Biochemist: A lone phenylalanine marks the site on our target, the sulfur carrier subunit of molybdopterin synthase from Bacteroidota. The binder is a nanobody, numbered sequentially rather than by an antibody scheme.

The target reads: MDVILFGISREIVGMKKLTISTAENIQTVGALKQWMKQKYPQIEKLNSLAVAVDSEYADDDQTLVDENEVAIIPPVSGG

The starting binder reads: EVQLVESGGGLVQPGGSLRLSCTASGMAFGILSAGWYRQAPGNQRELAATIYASDRTNYADSVKGRFTISRDKNTVYLQMNSLKPEDTAVYYCHLRTPDYRRIIEDYWGQGTQVTVSS

The two are predicted to dock like this:
């Protein structure tokens, strides 16, 4: 599963695109957020972290499949 | 503010080629998806091609194998080969990106005319 990173999340992860192995068994947006926070603890400092799936925002319960285009939209800095 | 600058349209003979470009600026974030829609006279606007942030692409069946969408940073290109009279339309650049409030918005170019005529 490929995760596209923008803004501060890209700086924290150090990549434009993060590829997560299917062995991690991440099945929902919520599970992805928890995996990100565990793997990259600085992500937890962000007040809010929005996830877009196929260019539309998704809630934590939304199911993820390998074909999805997943993007992490962090808070805008300075605000 | 978000601005889209389109170029590359024109008149071409059947079998010819054109390359459209669309440069986006003023976004609060990067591009989630971009592409072109087209509208022939008397028809509804239809999707021609889309490119996503991952560079994954999607094409309408009517243009597969003839059109190629690509991206270099904030500029999106549509290479149109083997053009046919039915490709005659106004082509609109389309962009999806979050605004400063993180609301995903659709932005449209002004359109560029492509005319394929012998």
């Amino acid at each position: 599963m490929d995760v596209i990173l923008f803004g501060i999340s890209r700086e924290i992860v150090g990549m434009k695109k993060l590829t997560i192995s299917t062995a991690e068994n991440i099945q929902t947006v919520g599970a992805l957020k928890q995996w990100m926070k565990q793997k990259y603890p600085q992500i937890e400092k962000l007040n809010s972290l929005a996830v877009a799936v196929d260019s539309e925002y998704a809630d934590d319960d939304q199911t993820l499949v390998d074909e999805n285009e997943v993007a992490i939209i962090p808070p805008v800095s300075g605000g | 503010e978000v601005q889209l600058v389109e170029s590359g349209g024109g008149l071409v003979q059947p079998g010819g080629s054109l390359r459209l470009s669309c440069t986006a600026s003023g976004m609060a974030f990067g591009i989630l998806s971009a592409g072109w829609y087209r509208q022939a006279p008397g028809n509804q606007r239809e999707l021609a091609a889309t490119i996503y942030a991952s560079d994954r692409t999607n094409y309408a069946d009517s243009v597969k194998g003839r059109f190629t969408i690509s991206r270099d940073k904030n500029t999106v290109y549509l290479q149109m080969n083997s053009l046919k009279p039915e490709d005659t339309a106004v082509y609109y650049c389309h962009l999806r990106t979050p605004d400063y409030r993180r609301i995903i918005e659709d932005y449209w170019g002004q359109g560029t005319q492509v005319t394929v005529s012998s």

Structural biologist: That is target Phe6, which shares the site with Ile4, Ile73 and acidic loop residues. All structures and binding effects here are computed, not measured. Each round is compared with the reference, the best design so far.

Biochemist: Would Arg102Tyr in CDR3 likely compromise the binder's hold?

Structural biologist: Yes, the predicted hold weakens. Arg102 hydrogen-bonds to target Ser48 and the Ile73 backbone, bonds through its own backbone to Tyr57, and lies against Ile73, Pro74 and Pro75. Tyrosine yields no reliable pose; a rigid ring may be unable to imitate that long, polar-tipped chain.

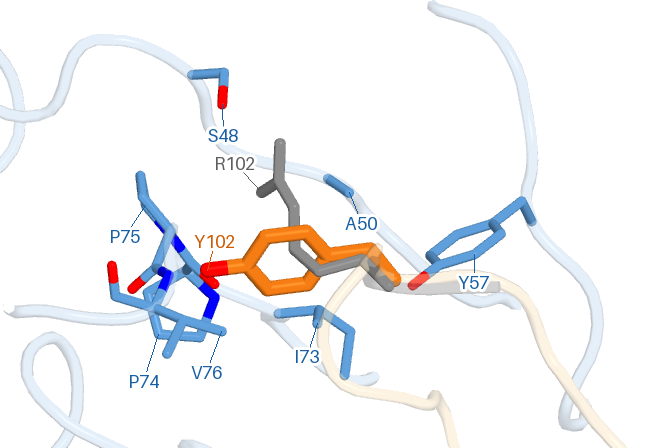
Arg102Tyr, overlaid on the earlier pose near target Ser48, Tyr57 and Ile73, with the old side chain gray, the new orange and target residues blue. Dashes in these pictures mark polar contacts in a single prediction; the discussion ignores those that don't recur across predictions.

Biochemist: Is Ser54Arg in CDR2 affinity-enhancing, affinity-reducing or neutral?

Structural biologist: Affinity-reducing, by prediction. Ser54 rests on target Ile4 and hydrogen-bonds to Glu69 through both backbone and side chain. Arginine might seem a natural partner for glutamate, but the complex cannot be placed with confidence.

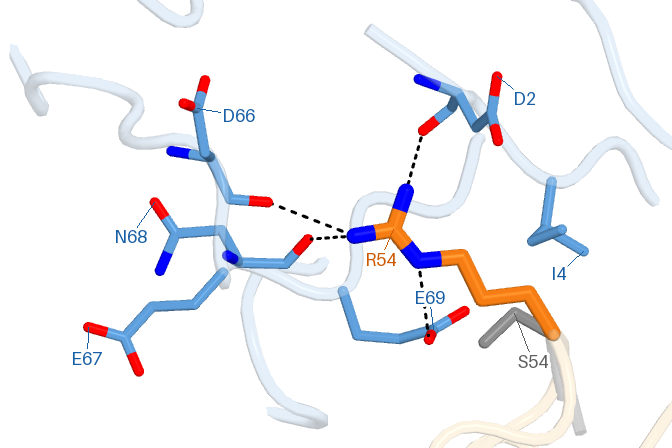
Ser54Arg near target Asp2, Ile4 and Glu69.

Biochemist: Is Ser54Lys a stronger binder than the reference, or a weaker one?

Structural biologist: A weaker one in the model, again without a dependable pose. Lysine is slimmer than arginine, but probably still too long to reproduce serine's close bonding to target Glu69.

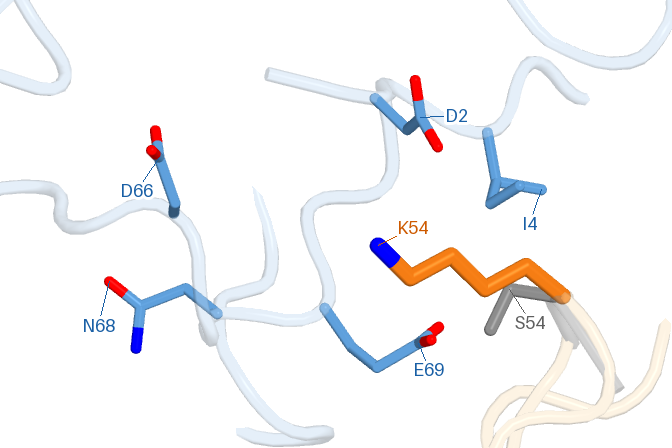
Ser54Lys near target Asp2, Ile4 and Glu69.

Biochemist: Suppose Ser54Asp were present. Would the binder become poorer?

Structural biologist: Yes, it is predicted to, and its placement is uncertain. Aspartate would bring negative charge toward target Glu69. Since both charges lose here, I infer that a small, neutral hydrogen-bond donor suits the position.

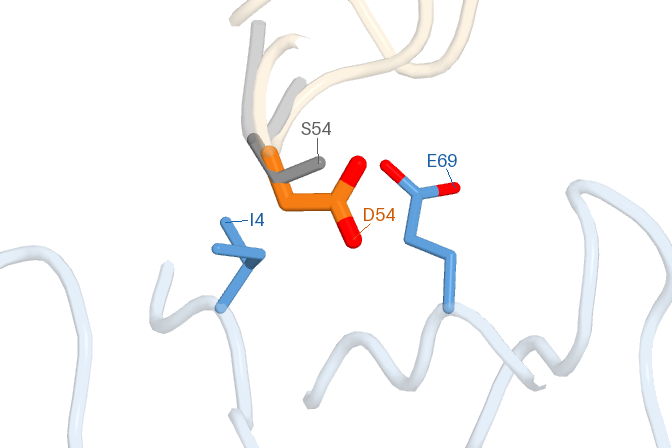
Ser54Asp beside target Ile4 and Glu69.

Biochemist: Would Ile103Val in CDR3 loosen the hold?

Structural biologist: Unlikely; the modelled hold stays about the same. Either side chain only grazes target Tyr57, so one carbon fewer seems to matter little. The reference keeps isoleucine.

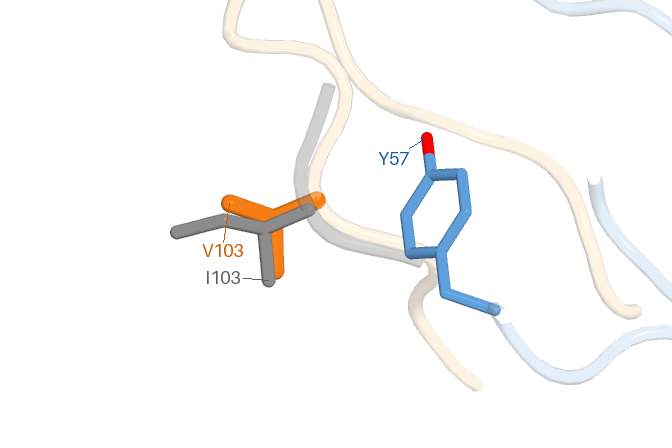
Ile103Val beside target Tyr57.

Biochemist: How would you classify Arg102Pro?

Structural biologist: As reducing predicted affinity. No convincing pose emerges. Proline lacks both arginine's reach toward target Ser48 and a backbone NH, and it may distort the stretch that bonds to target Tyr57.

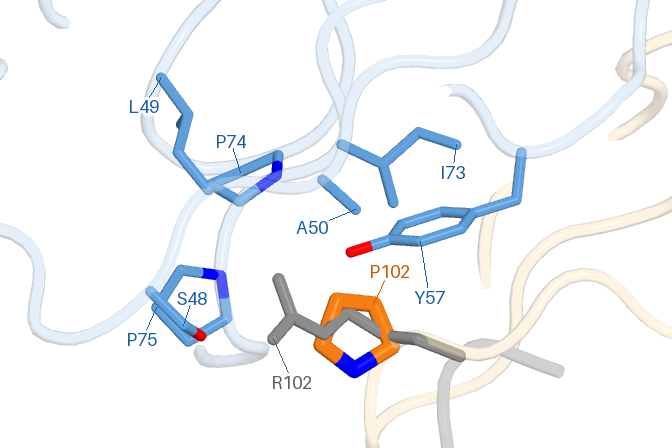
Arg102Pro near target Ser48, Tyr57 and Ile73.

Biochemist: Which describes Gly30Leu in CDR1, stronger or weaker?

Structural biologist: Neither; computed binding is about equivalent. Glycine hardly reaches target Phe6, whereas leucine settles against Phe6 and Ile73. However, binder Phe29 loses its packing on Ile73, and Arg102 its packing on Ile73 and Pro74. Gains and losses may cancel, and glycine stays.

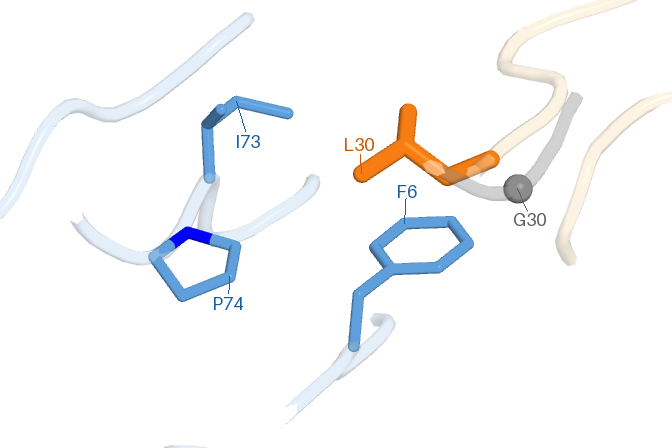
Gly30Leu beside target Phe6, Ile73 and Pro74.

Biochemist: With Leu32Val, also in CDR1, would we have a poorer binder?

Structural biologist: Yes, a poorer one is expected. Leu32 sits against target Phe6 and Ser55, while the valine variant has no trustworthy pose. Valine is hydrophobic too, but shorter and branched nearer the backbone, so it may fail to span the gap.

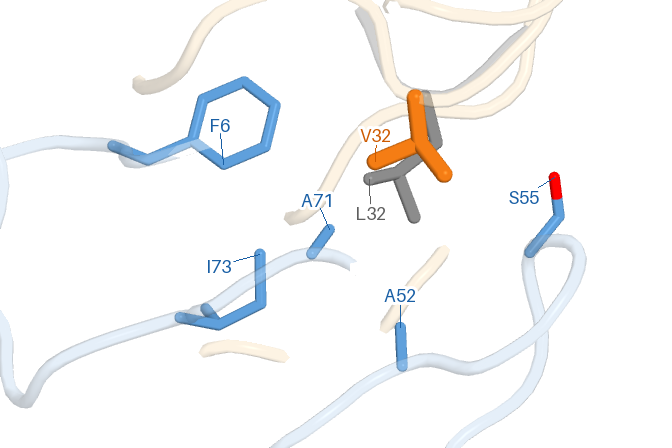
Leu32Val near target Phe6, Ser55 and Ile73.

Biochemist: Would Tyr52Arg in CDR2 compromise the hold?

Structural biologist: Unlikely; the predicted hold tightens. Tyrosine simply leans on target Glu69. Arginine keeps that contact and adds a salt bridge to target Asp54, while binder Ala53 gains a backbone hydrogen bond to Glu69 and Ser54 packs against it. Positive charge here appears to complement the acidic loops. This becomes the reference.

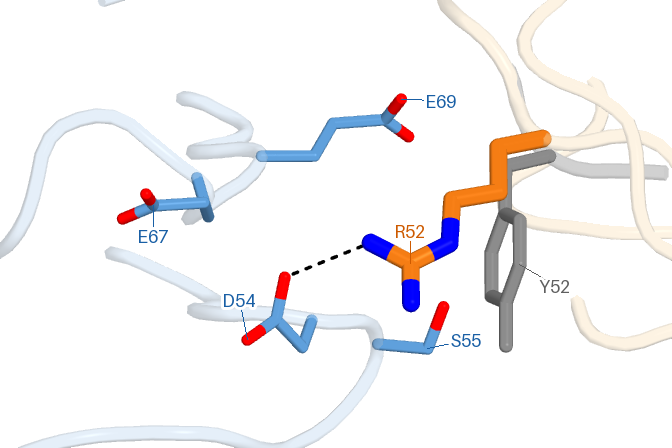
Tyr52Arg near target Asp54 and Glu69.

Biochemist: Where does Phe29Arg in CDR1 fall: enhancing, reducing or neutral?

Structural biologist: Affinity-reducing, as computed. In the reference, Phe29 covers target Phe6, Ile73 and Val76. Arginine exchanges that packing for a hydrogen bond to the target's Pro74 backbone, apparently poor compensation for uncovering a hydrophobic patch.

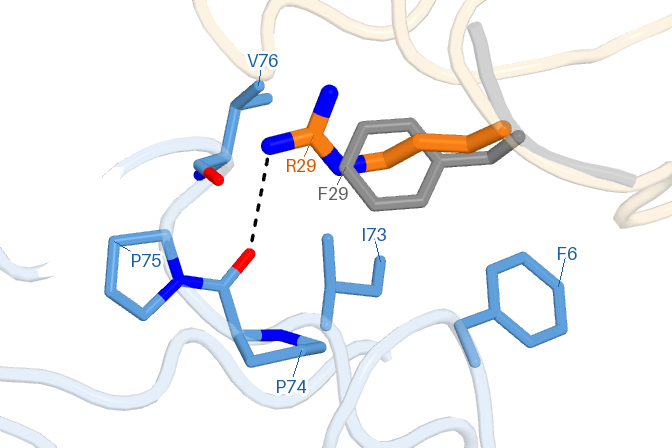
Phe29Arg near target Phe6, Ile73, Pro74 and Val76.

Biochemist: Does Pro98Phe in CDR3 bind more strongly or more weakly?

Structural biologist: More strongly, the model predicts. Proline contacts target Ile73; phenylalanine reaches Phe6 as well, plausibly burying more nonpolar surface. The gain comes even though binder Phe29 leaves Ile73, and target Glu56 loses its salt bridge with Arg96 and its packing with Ile104. The reference now carries Tyr52Arg/Pro98Phe.

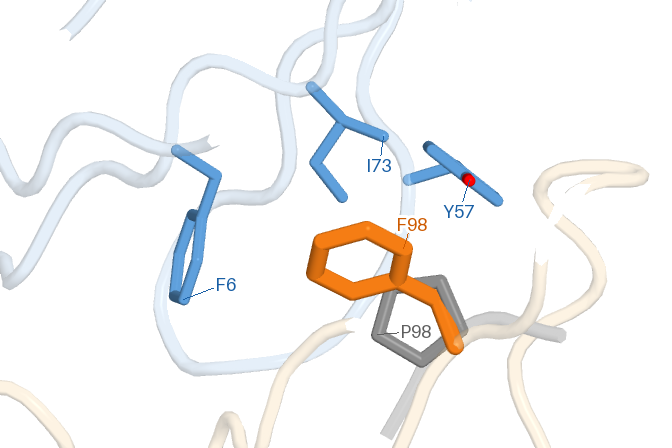
Pro98Phe beside target Phe6, Tyr57 and Ile73.

Biochemist: Suppose we add Arg102Leu. Is the binder poorer?

Structural biologist: Yes, poorer by prediction. Leucine retains the backbone bond to target Tyr57 and packs on Ile73 and Val76, and binder Ile104 regains Glu56. But arginine's hydrogen bonds to target Ser48 and the Ser48 and Ile73 backbones vanish, along with its packing on Pro74 and Pro75. Hydrophobic contact alone seems insufficient.

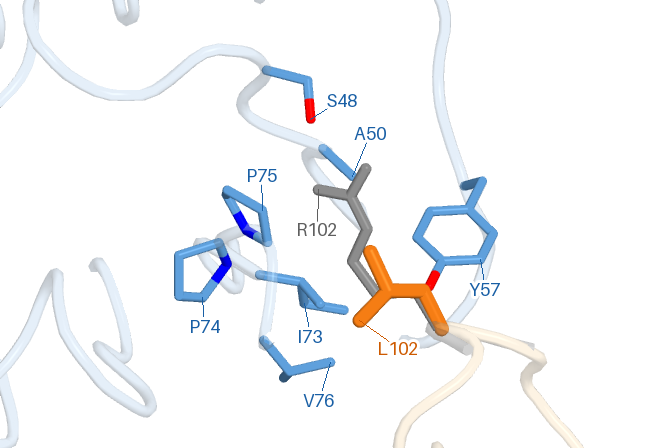
Arg102Leu near target Ser48, Tyr57, Ile73 and Val76.

Biochemist: On this reference, would Ser54Arg compromise the hold?

Structural biologist: Yes, the predicted loss is large. Serine's contacts with target Ile4 and Glu69 disappear, and arginine ends up near target Lys16, a like charge. Binder Arg56 also loses its salt bridge to Glu69. Elsewhere, binder Asp55 pairs with target Lys17, and Arg52 and Arg56 pack on Asp54 and Glu67, respectively. That suggests a displaced CDR2 whose new contacts cannot repay the old.

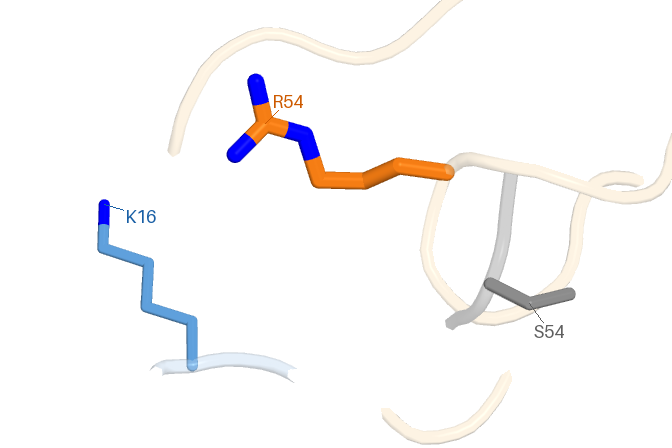
Ser54Arg near target Lys16, with the old binder overlaid on the new pose.

Biochemist: And how does Arg102Tyr classify in this background?

Structural biologist: Strongly affinity-reducing in the model. Tyrosine keeps the backbone bond to target Tyr57 and lies against Ile73, Pro74 and Val76, but loses the hydrogen bonds to Ser48 and Ile73. Binder Arg96 recovers its salt bridge to Glu56, and Ile104 gains a backbone bond to Tyr57 and packing on Ile73, without rescuing the variant.

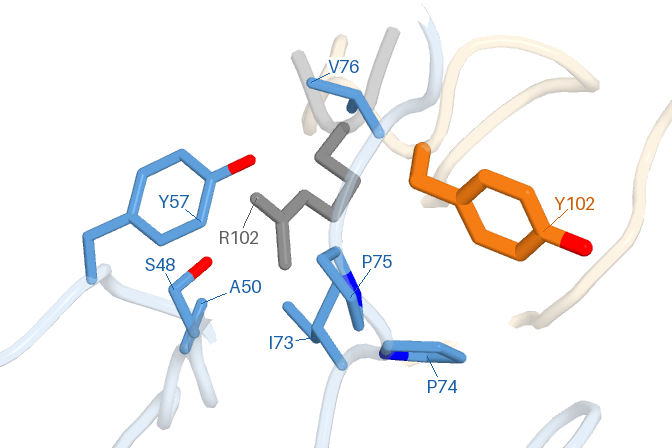
Arg102Tyr among target Ser48, Tyr57, Ile73, Pro74 and Val76.

Biochemist: Is Phe98His stronger or weaker than the reference?

Structural biologist: Much weaker, by prediction. Histidine still meets target Phe6 and Ile73, and binder Ile104 picks up Glu56, so the contacts alone do not explain the drop. Perhaps the smaller, more polar ring is costly to bury against these hydrophobic residues.

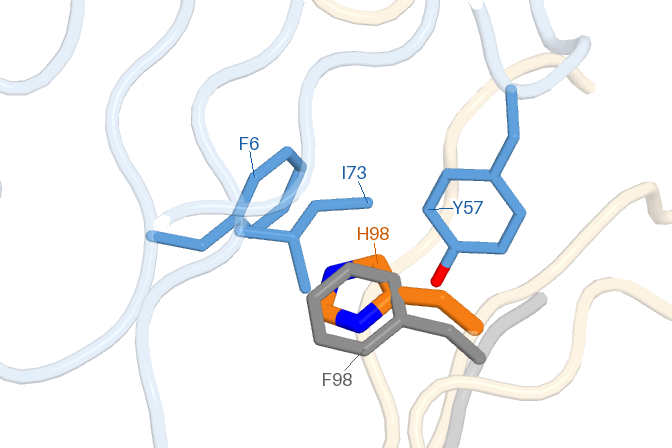
Phe98His beside target Phe6, Tyr57 and Ile73.

Biochemist: If Arg102His were present, would the binder be poorer?

Structural biologist: Yes, it is expected to be far poorer. Histidine preserves the backbone bond to target Tyr57 and the packing on Ile73, Pro74 and Pro75, and hydrogen-bonds to the Pro74 and Val76 backbones. Binder Arg96 and Ile104 gain the same contacts as with tyrosine. Yet the bonds to target Ser48 and Ile73 are missing again, suggesting that those particular partners matter.

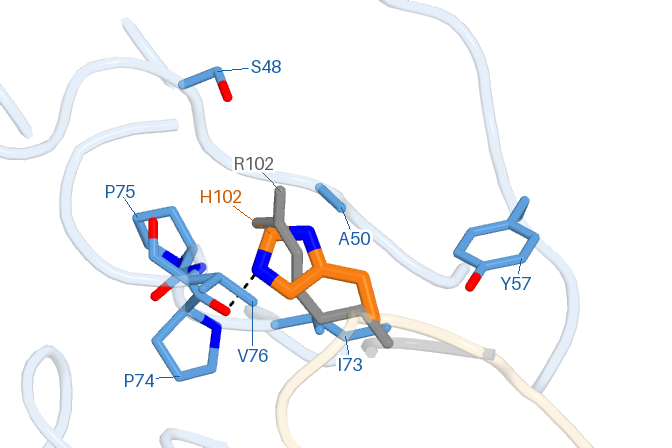
Arg102His near target Ser48, Ile73, Pro74 and Val76.

Biochemist: Would Gly30Glu in CDR1 weaken the hold?

Structural biologist: Unlikely; the computed hold tightens, and this becomes the reference. Glutamate packs against target Phe6, which glycine only brushes, though target Glu69 loses its packing with binder Ser54 and its salt bridge with Arg56. The contacts leave the gain partly unexplained: glutamate forms no salt bridge, and leucine also reaches Phe6 without benefit, albeit in an earlier background.

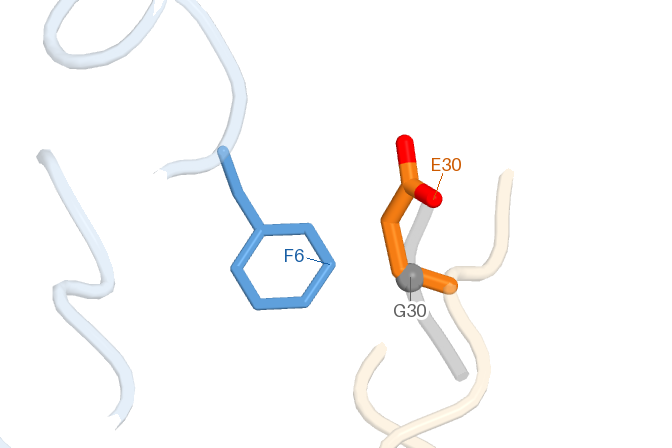
Gly30Glu beside target Phe6.

Biochemist: Which design comes out best overall?

Structural biologist: Gly30Glu/Tyr52Arg/Pro98Phe, which is predicted to bind far better than the start, although confidence in its interface is only moderate.

Its sequence reads: EVQLVESGGGLVQPGGSLRLSCTASGMAFEILSAGWYRQAPGNQRELAATIRASDRTNYADSVKGRFTISRDKNTVYLQMNSLKPEDTAVYYCHLRTFDYRRIIEDYWGQGTQVTVSS

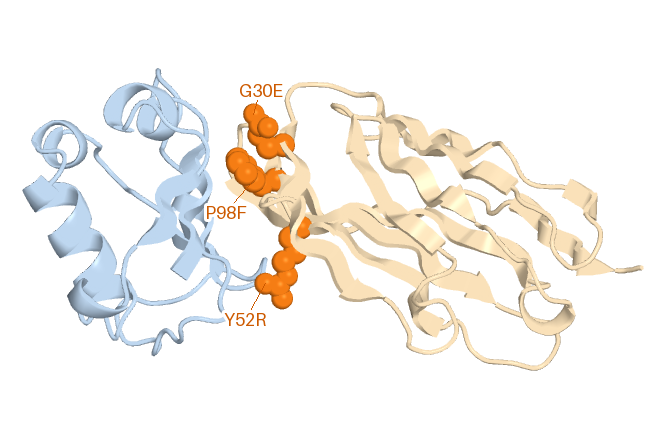
The final complex, with the target pale blue, the binder pale orange and the side chains that differ from the start as orange spheres.

Biochemist: So what does this target want from a binder?

Structural biologist: The predictions favor hydrophobic cover for target Phe6 and Ile73, with polar anchors around it. On the binder, that means phenylalanine at 98 and leucine at 32, with Glu30 also resting on Phe6. They favor arginine at 102, long enough to lie along the target's prolines while bonding to Ser48 and Ile73. In CDR2, they favor arginine at 52 for target Asp54 and a small serine at 54 for Glu69. Supporting contacts, untested by substitution, join binder Ala53 to target Ile4 and Glu69, Arg56 to Asp2 and Glu67, Arg96 to Ser55, and Ile104 to Glu56 and Tyr57.

They disfavor charge at binder position 54, valine at 32, arginine at 29, histidine at 98, and every replacement tried for Arg102, even those that bring new contacts.